# Designing a Minibinder Against LppC: A Worked Example

## The target and its site

The target was the putative lipoprotein LppC, a bacterial protein; the sequence used here may be only one domain of it. The binder was a 93-residue minibinder, changed by one or two mutations at a time. The structures and outcomes below all come from computation, not from measured affinities, and whether any of these designs really binds is unknown.

Target sequence: MKLTSRAFEEGESIPRKYTCQGEGVSPPLEISGVPADAKSLVLLLDDPDVPTFVRKEQMWDHWVVYDIPSSTTRVEEGDKLGTLGKNTSGNNCYEGPCPPDREHRYFFHLYALDTKLGFPEGETKQEVLDAMQGHILAQAELMGRYEKS

Starting binder sequence: QTSVIGTVSDPPAEVKEAKEATATLEYQGKKVEAKMVGPDKNDEASFFFEDDGKLRRLNATLSEDENGLAPFTRLGRSNVPKDADVRILKLEL

Predicted complex (target, then binder):
């Protein structure tokens, strides 16, 4: 299974358009190699580089998406996909990269599941991770970087 | 520089050189304690505070009026209400 974006390559800068310094819409994504027995996908975006002064955990969850159709191969920028979970700001939406201090790493995590989770909107990343246990068929990762320009 | 309220000037040099500070804000008519990171090379600072169980991030260009630090140019960040009224009451460097 692979997760890519036509807007940036693995380890490259995320374009300003998808950040707090631009429109703040979600980037386009391409998905391939989903297992044939997958029933749903999960997509998580997080930043592990948050200053400890701001958060002791150093983690900010930017996007939590579950019950994405397993047939999904192309996501356009700003598309609604699946069911929206709660980001660290407490909102059920994409929150663009907005590093306050230095360049941060932003990890898009894709999971293929043998089930649908079936939750309403508003589950946290941890609640989604807990519910996925024992159901993960495959996973992929895409990393982009951002520093305020 | 766009201001939400009033006429403003550049902040003091020690504020512009700060990287981390504790702030007291007036946010939507209430006092909140915030953690300030920056300002960055664009004179923008990020303020992190808890509001109604949510972690807020407010990005703003720092300024000062005749009474001290003033309200900010808000850059339309989605993490707070679009028209939130905010003012720095105190900044501890």
């Amino acid at each position: 299974m692979k997760l890519t974006s036509r807007a940036f390559e693995e380890g490259e800068s995320i374009p300003r358009k998808y950040t707090c310094q631009g429109e703040g819409v979600s980037p386009p994504l391409e998905i391939s190699g989903v297992p044939a027995d997958a029933k749903s996908l999960v997509l998580l975006l997080d930043d592990p580089d948050v200053p400890t002064f701001v958060r002791k955990e150093q983690m900010w969850d930017h996007w939590v998406v579950y019950d994405i159709p397993s047939s999904t191969t192309r996501v356009e920028e700003g598309d609604k996909l699946g069911t929206l979970g709660k980001n660290t700001s407490g909102n059920n939406c994409y929150e663009g990269p907005c590093p306050p201090d230095r360049e941060h790493r932003y990890f898009f995590h894709l999971y293929a599941l043998d089930t649908k989770l079936g939750f309403p909107e508003g589950e946290t990343k941890q609640e989604v991770l807990d519910a996925m246990q024992g159901h993960i068929l495959a996973q992929a990762e895409l990393m982009g970087r951002y520093e305020k320009s | 520089q766009t201001s939400v309220i009033g006429t403003v000037s550049d902040p003091p040099a020690e504020v512009k050189e700060a990287k981390e500070a504790t702030a007291t804000l007036e946010y939507q008519g209430k006092k909140v304690e915030a953690k300030m990171v920056g300002p960055d090379k664009n004179d923008e600072a990020s303020f992190f505070f808890e509001d109604d169980g949510k972690l807020r991030r407010l990005n703003a260009t720092l300024s000062e009026d005749e009474n001290g630090l003033a309200p900010f140019t808000r850059l339309g960040r989605s993490n707070v209400p679009k028209d939130a009224d905010v003012r720095i009451l105190k900044l501890e460097l």

The site on the target was built mostly from loops. Phe53, Val54, Trp60 and Pro100 offered greasy and aromatic surface. Around them lay polar and charged groups: Ser89 and Asn91 in one loop, with Gly90 between them, the acidic Glu95, and the basic Lys148 near the end of the chain.

The starting binder met this site mainly with its strands. Its Glu20 and Lys35 lay against the target's Phe53, and Lys35 also hydrogen-bonded to that residue's backbone. Its Val37 and Phe48 covered the target's Pro100, while Leu55 sat on Trp60. At the edges, the binder's Glu44 formed a salt bridge with the target's Lys148, Arg57 rested on Cys98, Arg77 reached Cys20, and Asn79 hydrogen-bonded to Ser89. Each candidate below was compared with the baseline, meaning the best design so far.

## 1. Val37 to Asn

Checked in silico, Val37 to Asn looked like a severe binder downgrade, and the baseline stayed as it was. In the baseline, the binder's Val37 sat in strand 3 against the target's Pro100 and Asp101. With Asn there, the model no longer placed the binder reliably, so no new contacts could be read. A likely reason is polarity: Asn's amide suits the greasy face of Pro100 less well than Val's hydrocarbon side chain.

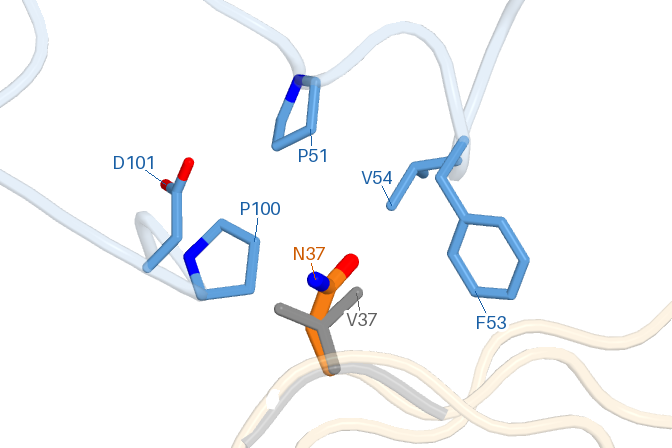
Close-up of Val37 to Asn, with the old side chain in gray, the new one in orange, and the target's Pro51, Phe53, Val54, Pro100 and Asp101 in blue. Only one of the repeated predictions is pictured each time, with dashes for its possible hydrogen bonds; only those that persist from model to model count as bonds in the text.

## 2. Arg57 to Met

The expected effect on affinity of Arg57 to Met was none, and the baseline was kept. The binder's Arg57, in strand 5, lay against the target's Cys98, and Met occupied the same place. Elsewhere, the binder's Glu44 lost its salt bridge with the target's Lys148, while Asn59 gained a hydrogen bond to that lysine. Met's long, flexible side chain probably replaced the contact that Arg had made, without needing its charge.

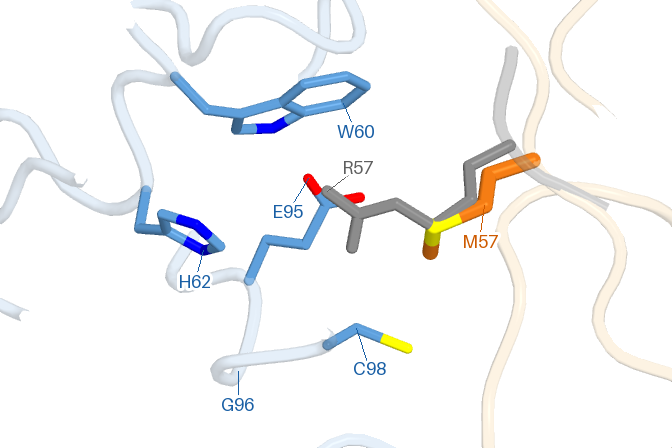
Close-up of Arg57 to Met beside the target's Trp60, His62, Glu95, Gly96 and Cys98.

## 3. Glu20 to Tyr with Ala21 to Pro

Together, Glu20 to Tyr and Ala21 to Pro were predicted to make binding far weaker, so the baseline did not change. Both residues sat in strand 2 of the binder, where Glu20 lay on the target's Phe53 and Ala21 only grazed it. The double mutant gave no dependable placement at the site. Proline lacks the backbone N–H that strands normally use for pairing, so it may have disturbed strand 2, but the pair was not separated and neither mutation can be blamed alone.

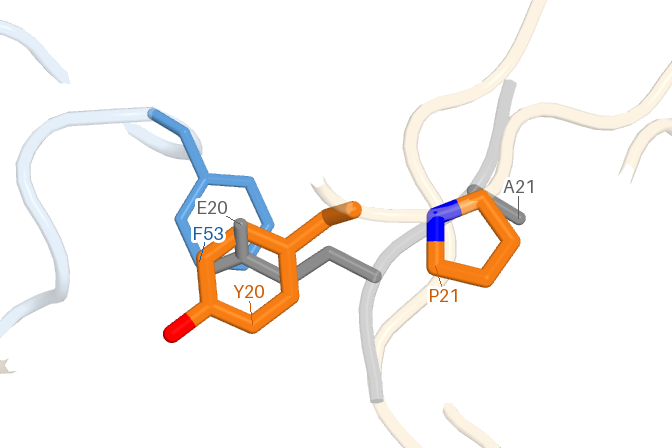
Close-up of Glu20 to Tyr and Ala21 to Pro near the target's Phe53.

## 4. Ser46 to Glu with Lys54 to Arg

In silico, the affinity of the variant carrying Ser46 to Glu and Lys54 to Arg declined relative to the baseline, which was retained. The binder's Ser46, in strand 4, had made only slight contact with the target's Pro100 and Lys148. Glu46 settled on Pro100 and formed a salt bridge with Lys148, but Glu44 lost its own bridge to the same lysine. Arg54 touched the Ser89 to Asn91 loop as lightly as Lys54 had. The new acid may simply have taken over a charge pairing that already existed, which would bring little gain; the contacts do not fully explain the loss.

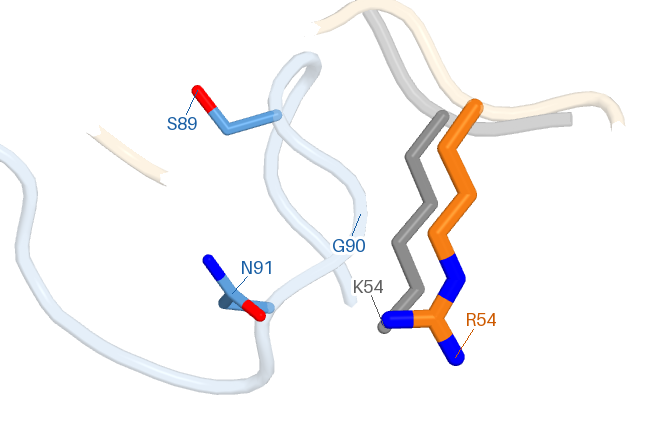
Close-up of Lys54 to Arg near the target's Ser89, Gly90 and Asn91.

## 5. Ala21 to Met

Ala21 to Met was tried next; binding to the target held steady, per the model, and the baseline stood. Met21, in strand 2 of the binder, brushed the target's Phe53 no more firmly than Ala21 had. The binder's Arg77 gained hydrogen bonds to the backbones of the target's Cys20 and Glu23, with no predicted benefit. The added bulk probably mattered little because it found no substantial new surface on the target.

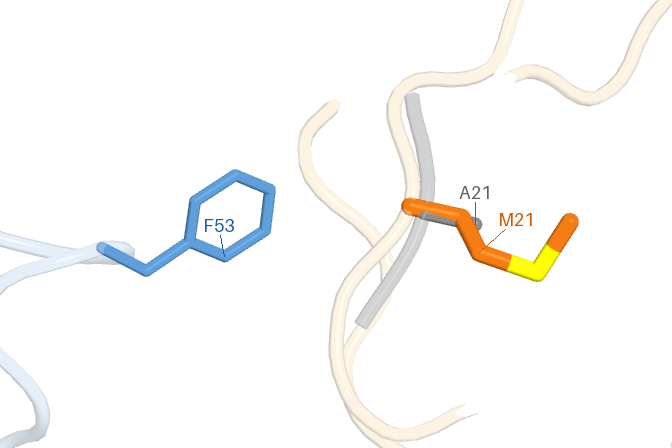
Close-up of Ala21 to Met near the target's Phe53.

## 6. Lys35 to Tyr with Phe48 to Leu

The variant assessed here combined Lys35 to Tyr with Phe48 to Leu, and its predicted binding was far weaker than that of the baseline, which carried on unchanged. The binder's Lys35, in strand 3, had lain on the target's Phe53 and hydrogen-bonded to its backbone. Phe48, in strand 4, had covered Val54, Trp60 and Pro100. The double mutant had no trustworthy pose. Leu is smaller than Phe and not aromatic, so it may have covered that greasy patch less well, though the share of each mutation is unknown.

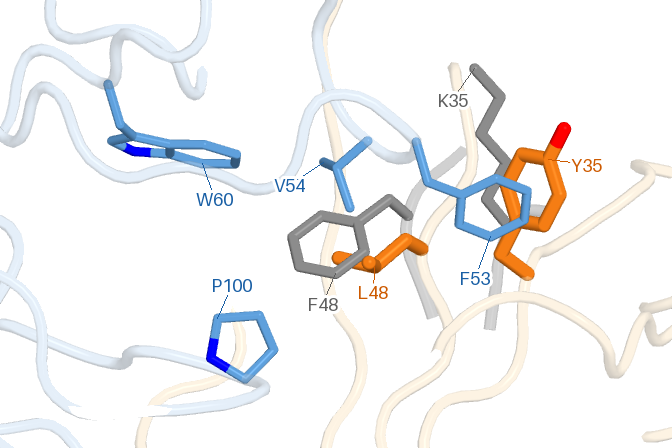
Close-up of Phe48 to Leu and Lys35 to Tyr, laid onto the earlier design's pose, with the target's Phe53, Val54, Trp60 and Pro100.

## 7. Val37 to Leu with Asn79 to Pro

Checked in silico, Val37 to Leu with Asn79 to Pro looked like a binder downgrade, and the baseline remained. Leu37 spread over more of the target than Val37 had, reaching Pro51, Phe53 and Val54 as well as Pro100. In the binder's loop, however, Pro79 lost the hydrogen bond that Asn79 had made to the target's Ser89. Proline's side chain cannot hydrogen-bond, so that loss may have outweighed the extra greasy contact, though the two effects were never tested apart.

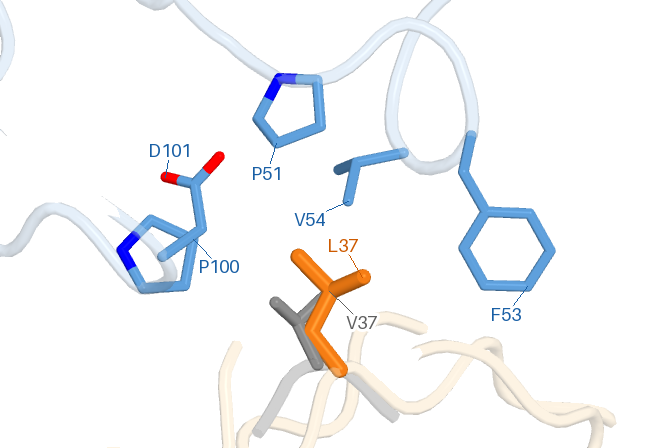
Close-up of Val37 to Leu near the target's Pro51, Phe53, Val54, Pro100 and Asp101.

## 8. Lys35 to Val with Leu55 to Thr

The expected effect on affinity of Lys35 to Val with Leu55 to Thr was detrimental, and the baseline was not replaced. Val35 still lay on the target's Phe53 but lost the hydrogen bond to its backbone, as a hydrocarbon side chain must. Thr55, in strand 5 of the binder, kept its contact with Trp60 and gained a hydrogen bond to Arg55 of the target. The lost bond at position 35 is a plausible cause, but the pair leaves the matter open.

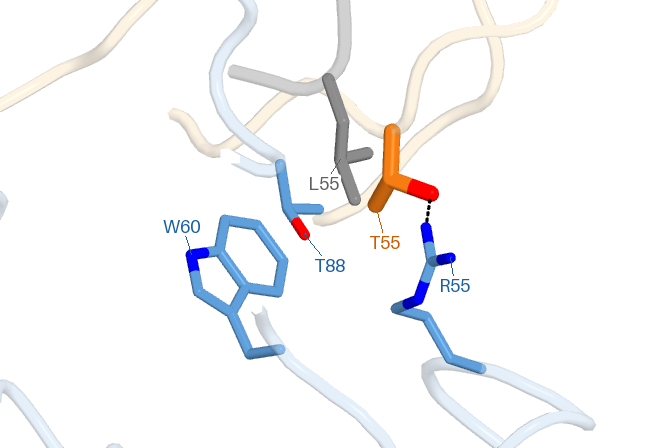
Close-up of Leu55 to Thr near the target's Arg55, Trp60 and Thr88.

## 9. Lys35 to Thr

Lys35 to Thr was predicted to make binding far weaker, and the baseline held. This time the binder's Lys35 was changed alone, and the model could not place the complex with confidence. Thr is much shorter than Lys and carries no charge, so it probably could not replace the lysine's reach across the target's Phe53 to the backbone there.

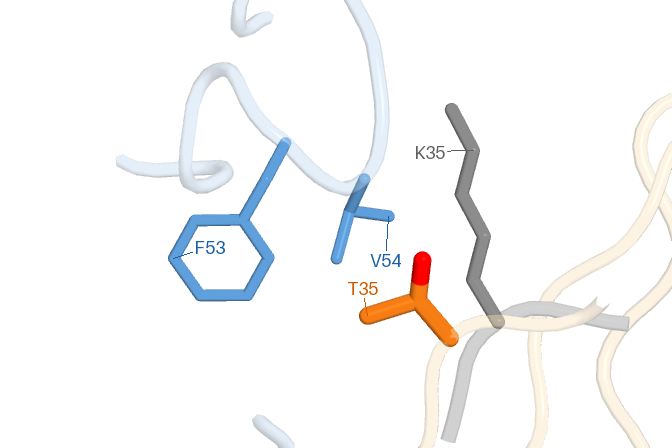
Close-up of Lys35 to Thr near the target's Phe53 and Val54.

## 10. Glu20 to Gly

In silico, the affinity of the Glu20 to Gly variant declined relative to the baseline, which stayed in place. The binder's Glu20 had rested on the target's Phe53; Gly20 barely met it. Gly has no side chain beyond a hydrogen, so the likeliest cause is lost coverage of the aromatic ring.

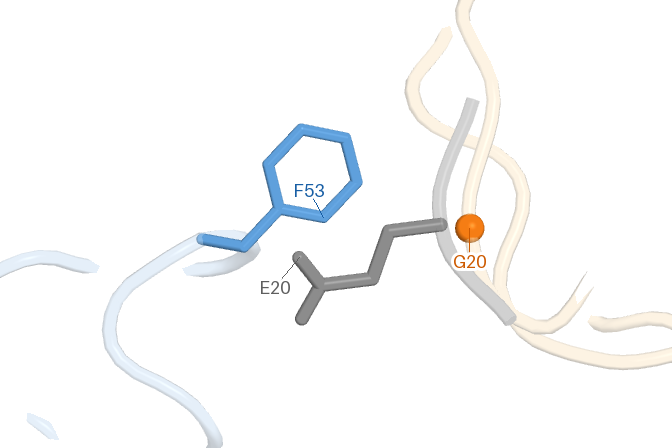
Close-up of Glu20 to Gly near the target's Phe53.

## 11. Arg57 to Glu

Arg57 to Glu was tried on the unchanged baseline; binding to the target dropped, per the model, and the mutation was not kept. The binder's Arg57 had rested on the target's Cys98, whereas Glu57 made only faint contact with Cys98 and Trp60. The target's acidic Glu95 lies close by, so a second negative charge was probably unwelcome. Neutral Met at this position had carried no such penalty.

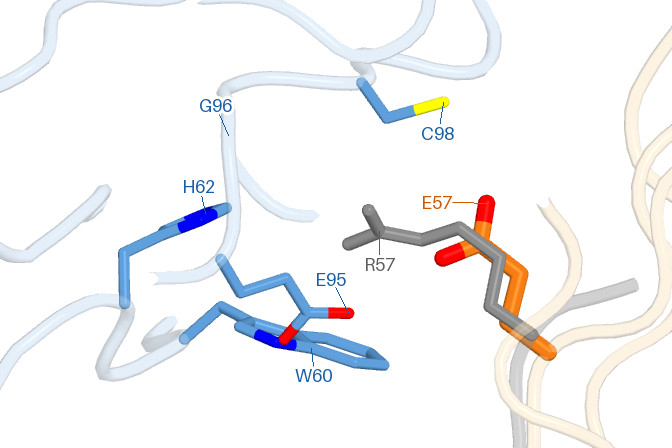
Close-up of Arg57 to Glu near the target's Trp60, His62, Glu95, Gly96 and Cys98.

## 12. Thr22 to Ile

The variant assessed here was Thr22 to Ile, and its predicted binding was stronger than that of the baseline, so it became the new baseline. The binder's Thr22, in strand 2, had only skimmed the target's Phe53; Ile22 lay firmly against it. Val37 of the binder also came onto Phe53, and Leu55 gained a backbone-to-backbone hydrogen bond with Ser89. Ile's larger, greasier side chain probably suited the aromatic ring better than Thr's.

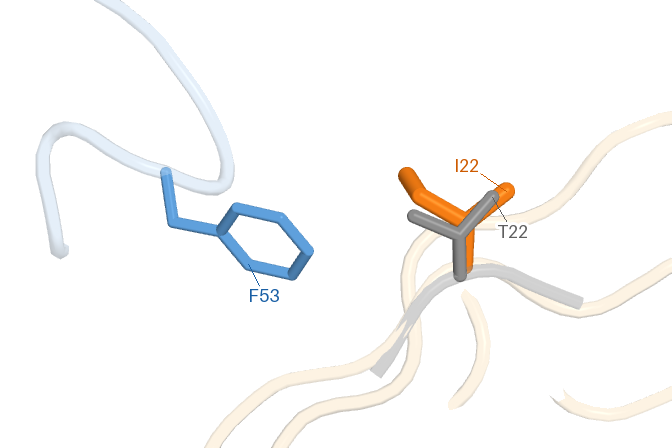
Close-up of Thr22 to Ile near the target's Phe53.

## 13. Glu20 to Gly with Arg77 to Leu

Checked in silico on the Ile22 baseline, Glu20 to Gly with Arg77 to Leu looked like a severe binder downgrade, and that baseline was kept. Glu20 had covered the target's Phe53, and the binder's Arg77 had contacted Cys20 and Glu23. The double mutant had no reliable pose. Leu cannot pair its side chain with the acidic Glu23, which may have added to the loss already seen with Gly20, but Leu77 was not tested alone.

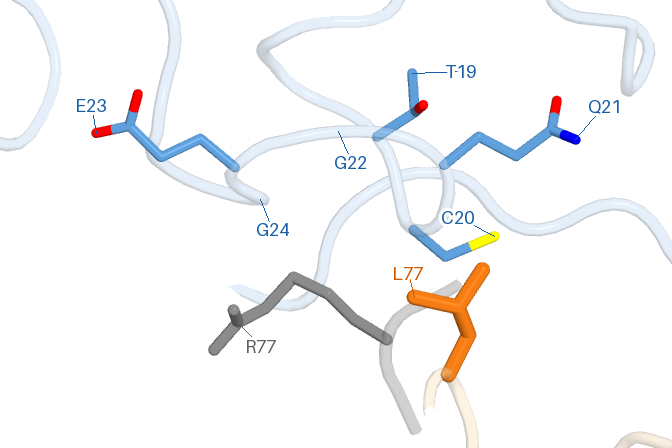
Close-up of Arg77 to Leu near the target's Thr19, Cys20, Gln21, Gly22, Glu23 and Gly24.

## 14. Glu44 to Tyr

The expected effect on affinity of Glu44 to Tyr was none, and the baseline was unchanged. The binder's Glu44, in strand 4, had formed a salt bridge with the target's Lys148. Tyr44 gave that up and hydrogen-bonded to the backbone of Ser149 instead. One polar contact probably made up for the other.

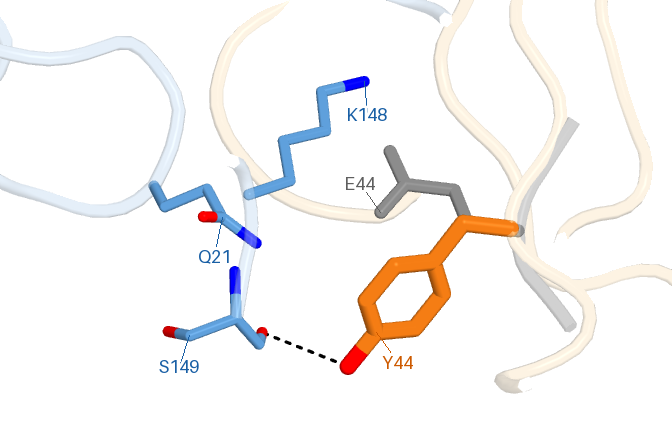
Close-up of Glu44 to Tyr near the target's Gln21, Lys148 and Ser149.

## 15. Arg57 to Gln with Arg77 to Ser

Arg57 to Gln with Arg77 to Ser was predicted to make binding stronger, and the pair was carried into the new baseline. Gln57 stayed on the target's Cys98 and hydrogen-bonded to its backbone, but gave up Arg57's salt bridge with Glu95. Ser77 had no steady contact, although Arg77 had made several. The binder's Lys54 now lay on the target's Gly90 and Asn91, and Ser78 hydrogen-bonded to Glu95. The contacts do not show why the trade paid, or which mutation mattered.

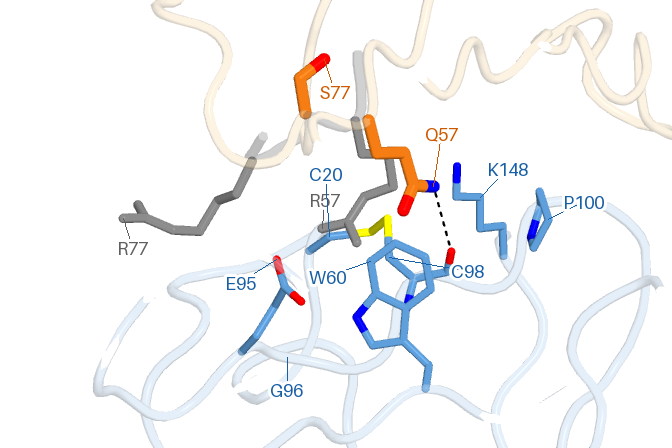
Close-up of Arg57 to Gln and Arg77 to Ser near the target's Cys20, Trp60, Glu95, Gly96, Cys98, Pro100 and Lys148.

## 16. Gly76 to Pro

In silico, the affinity of the Gly76 to Pro variant improved over the baseline, and it became the baseline in turn. Residue 76, in a binder loop, touched the target only lightly before and after. Nearby, Asn79 gained hydrogen bonds to the target's Ser89 and Glu95, while Lys54 and Ser78 lost contacts. Proline is far less flexible than glycine, so a steadier loop is a plausible explanation.

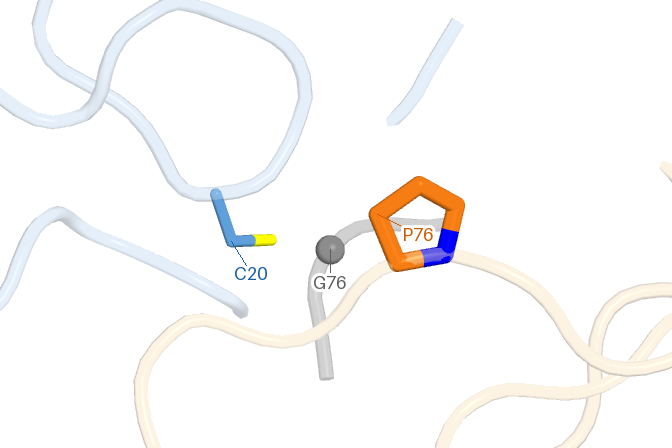
Close-up of Gly76 to Pro near the target's Cys20.

## 17. Lys41 to Met with Pro76 to Ile

Lys41 to Met with Pro76 to Ile was tried; binding to the target dropped, per the model, and the baseline kept its Lys41 and Pro76. The binder's Lys41 had lain against the target's Glu147, and Met41 found no steady partner. Contacts from the binder's Asn42, Glu44 and Asn59 to Lys148 were lost as well. Losing a positive charge beside an acidic residue is a likely contributor, though Ile76 may have played a part.

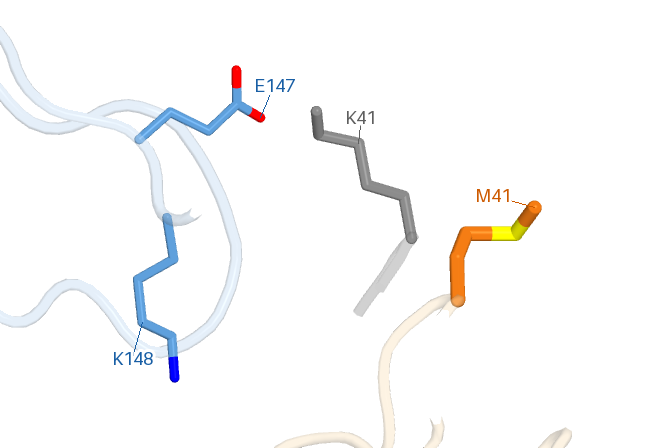
Close-up of Lys41 to Met near the target's Glu147 and Lys148.

## 18. Ile22 to Thr with Leu55 to Ile

The variant assessed here joined Ile22 to Thr with Leu55 to Ile, and its predicted binding was weaker than that of the baseline, which was left intact. Thr22 went back to merely grazing the target's Phe53. Ile55 kept its place on Trp60 but lost one of two hydrogen bonds to Ser89. The smaller, more polar Thr22 probably cost greasy contact, in line with the earlier gain from Ile22, though Ile55 may have contributed.

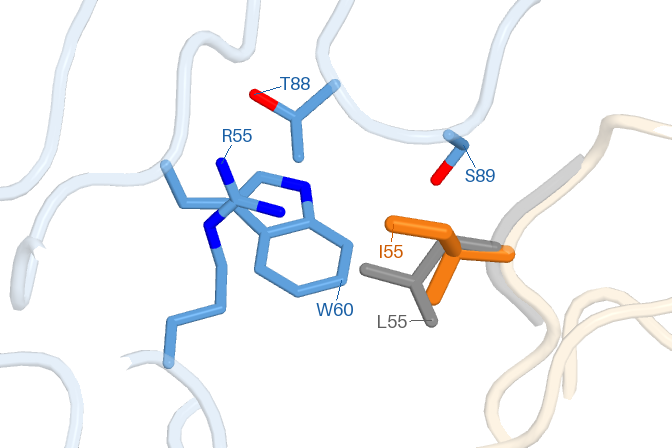
Close-up of Leu55 to Ile near the target's Arg55, Trp60, Thr88 and Ser89.

## The best design

The overall best was the baseline set by Gly76 to Pro. It differed from the start by Thr22 to Ile, Arg57 to Gln, Arg77 to Ser and Gly76 to Pro, and was predicted to bind far better than the starting design.

Best binder sequence: QTSVIGTVSDPPAEVKEAKEAIATLEYQGKKVEAKMVGPDKNDEASFFFEDDGKLRQLNATLSEDENGLAPFTRLPSSNVPKDADVRILKLEL

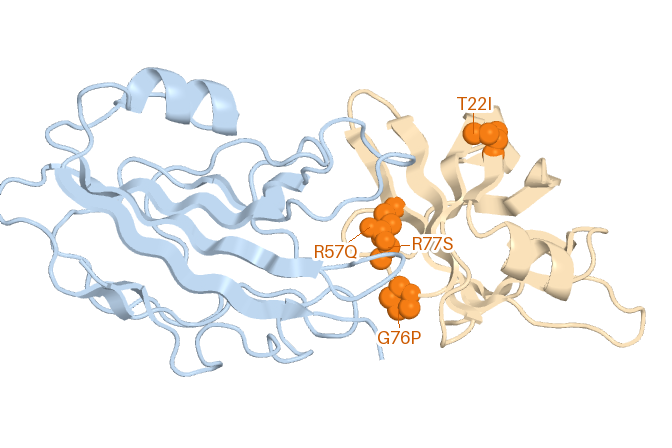
The whole final complex, with the target in pale blue, the binder in pale orange, and the side chains that differ from the start shown as orange spheres.

## What this target wants from a binder

The predictions favor a binder that covers the target's Phe53 well. Position 22 did best with a greasy Ile, position 20 needed more than Gly, and position 35 favored Lys, which both covers the ring and hydrogen-bonds to its backbone. All three replacements at 35 did worse, though only Thr was tested alone.

Beside Pro100 and Trp60, the predictions favor greasy side chains: Val at 37, where Asn failed badly, and, less certainly, Phe at 48 and Leu at 55, which were changed only in pairs. Position 57, near Glu95, tolerated neutral Met and, within a successful pair, Gln, but not acidic Glu.

Around the rim, Lys41 opposite Glu147 and Asn79 opposite Ser89 seem worth keeping, though both were tested only in pairs. Position 44 was more forgiving, since Tyr matched Glu. Pro at 76 was favored over Gly. What to avoid, on these predictions, is polar Asn against Pro100, a bare Gly under Phe53, and added negative charge near Glu95.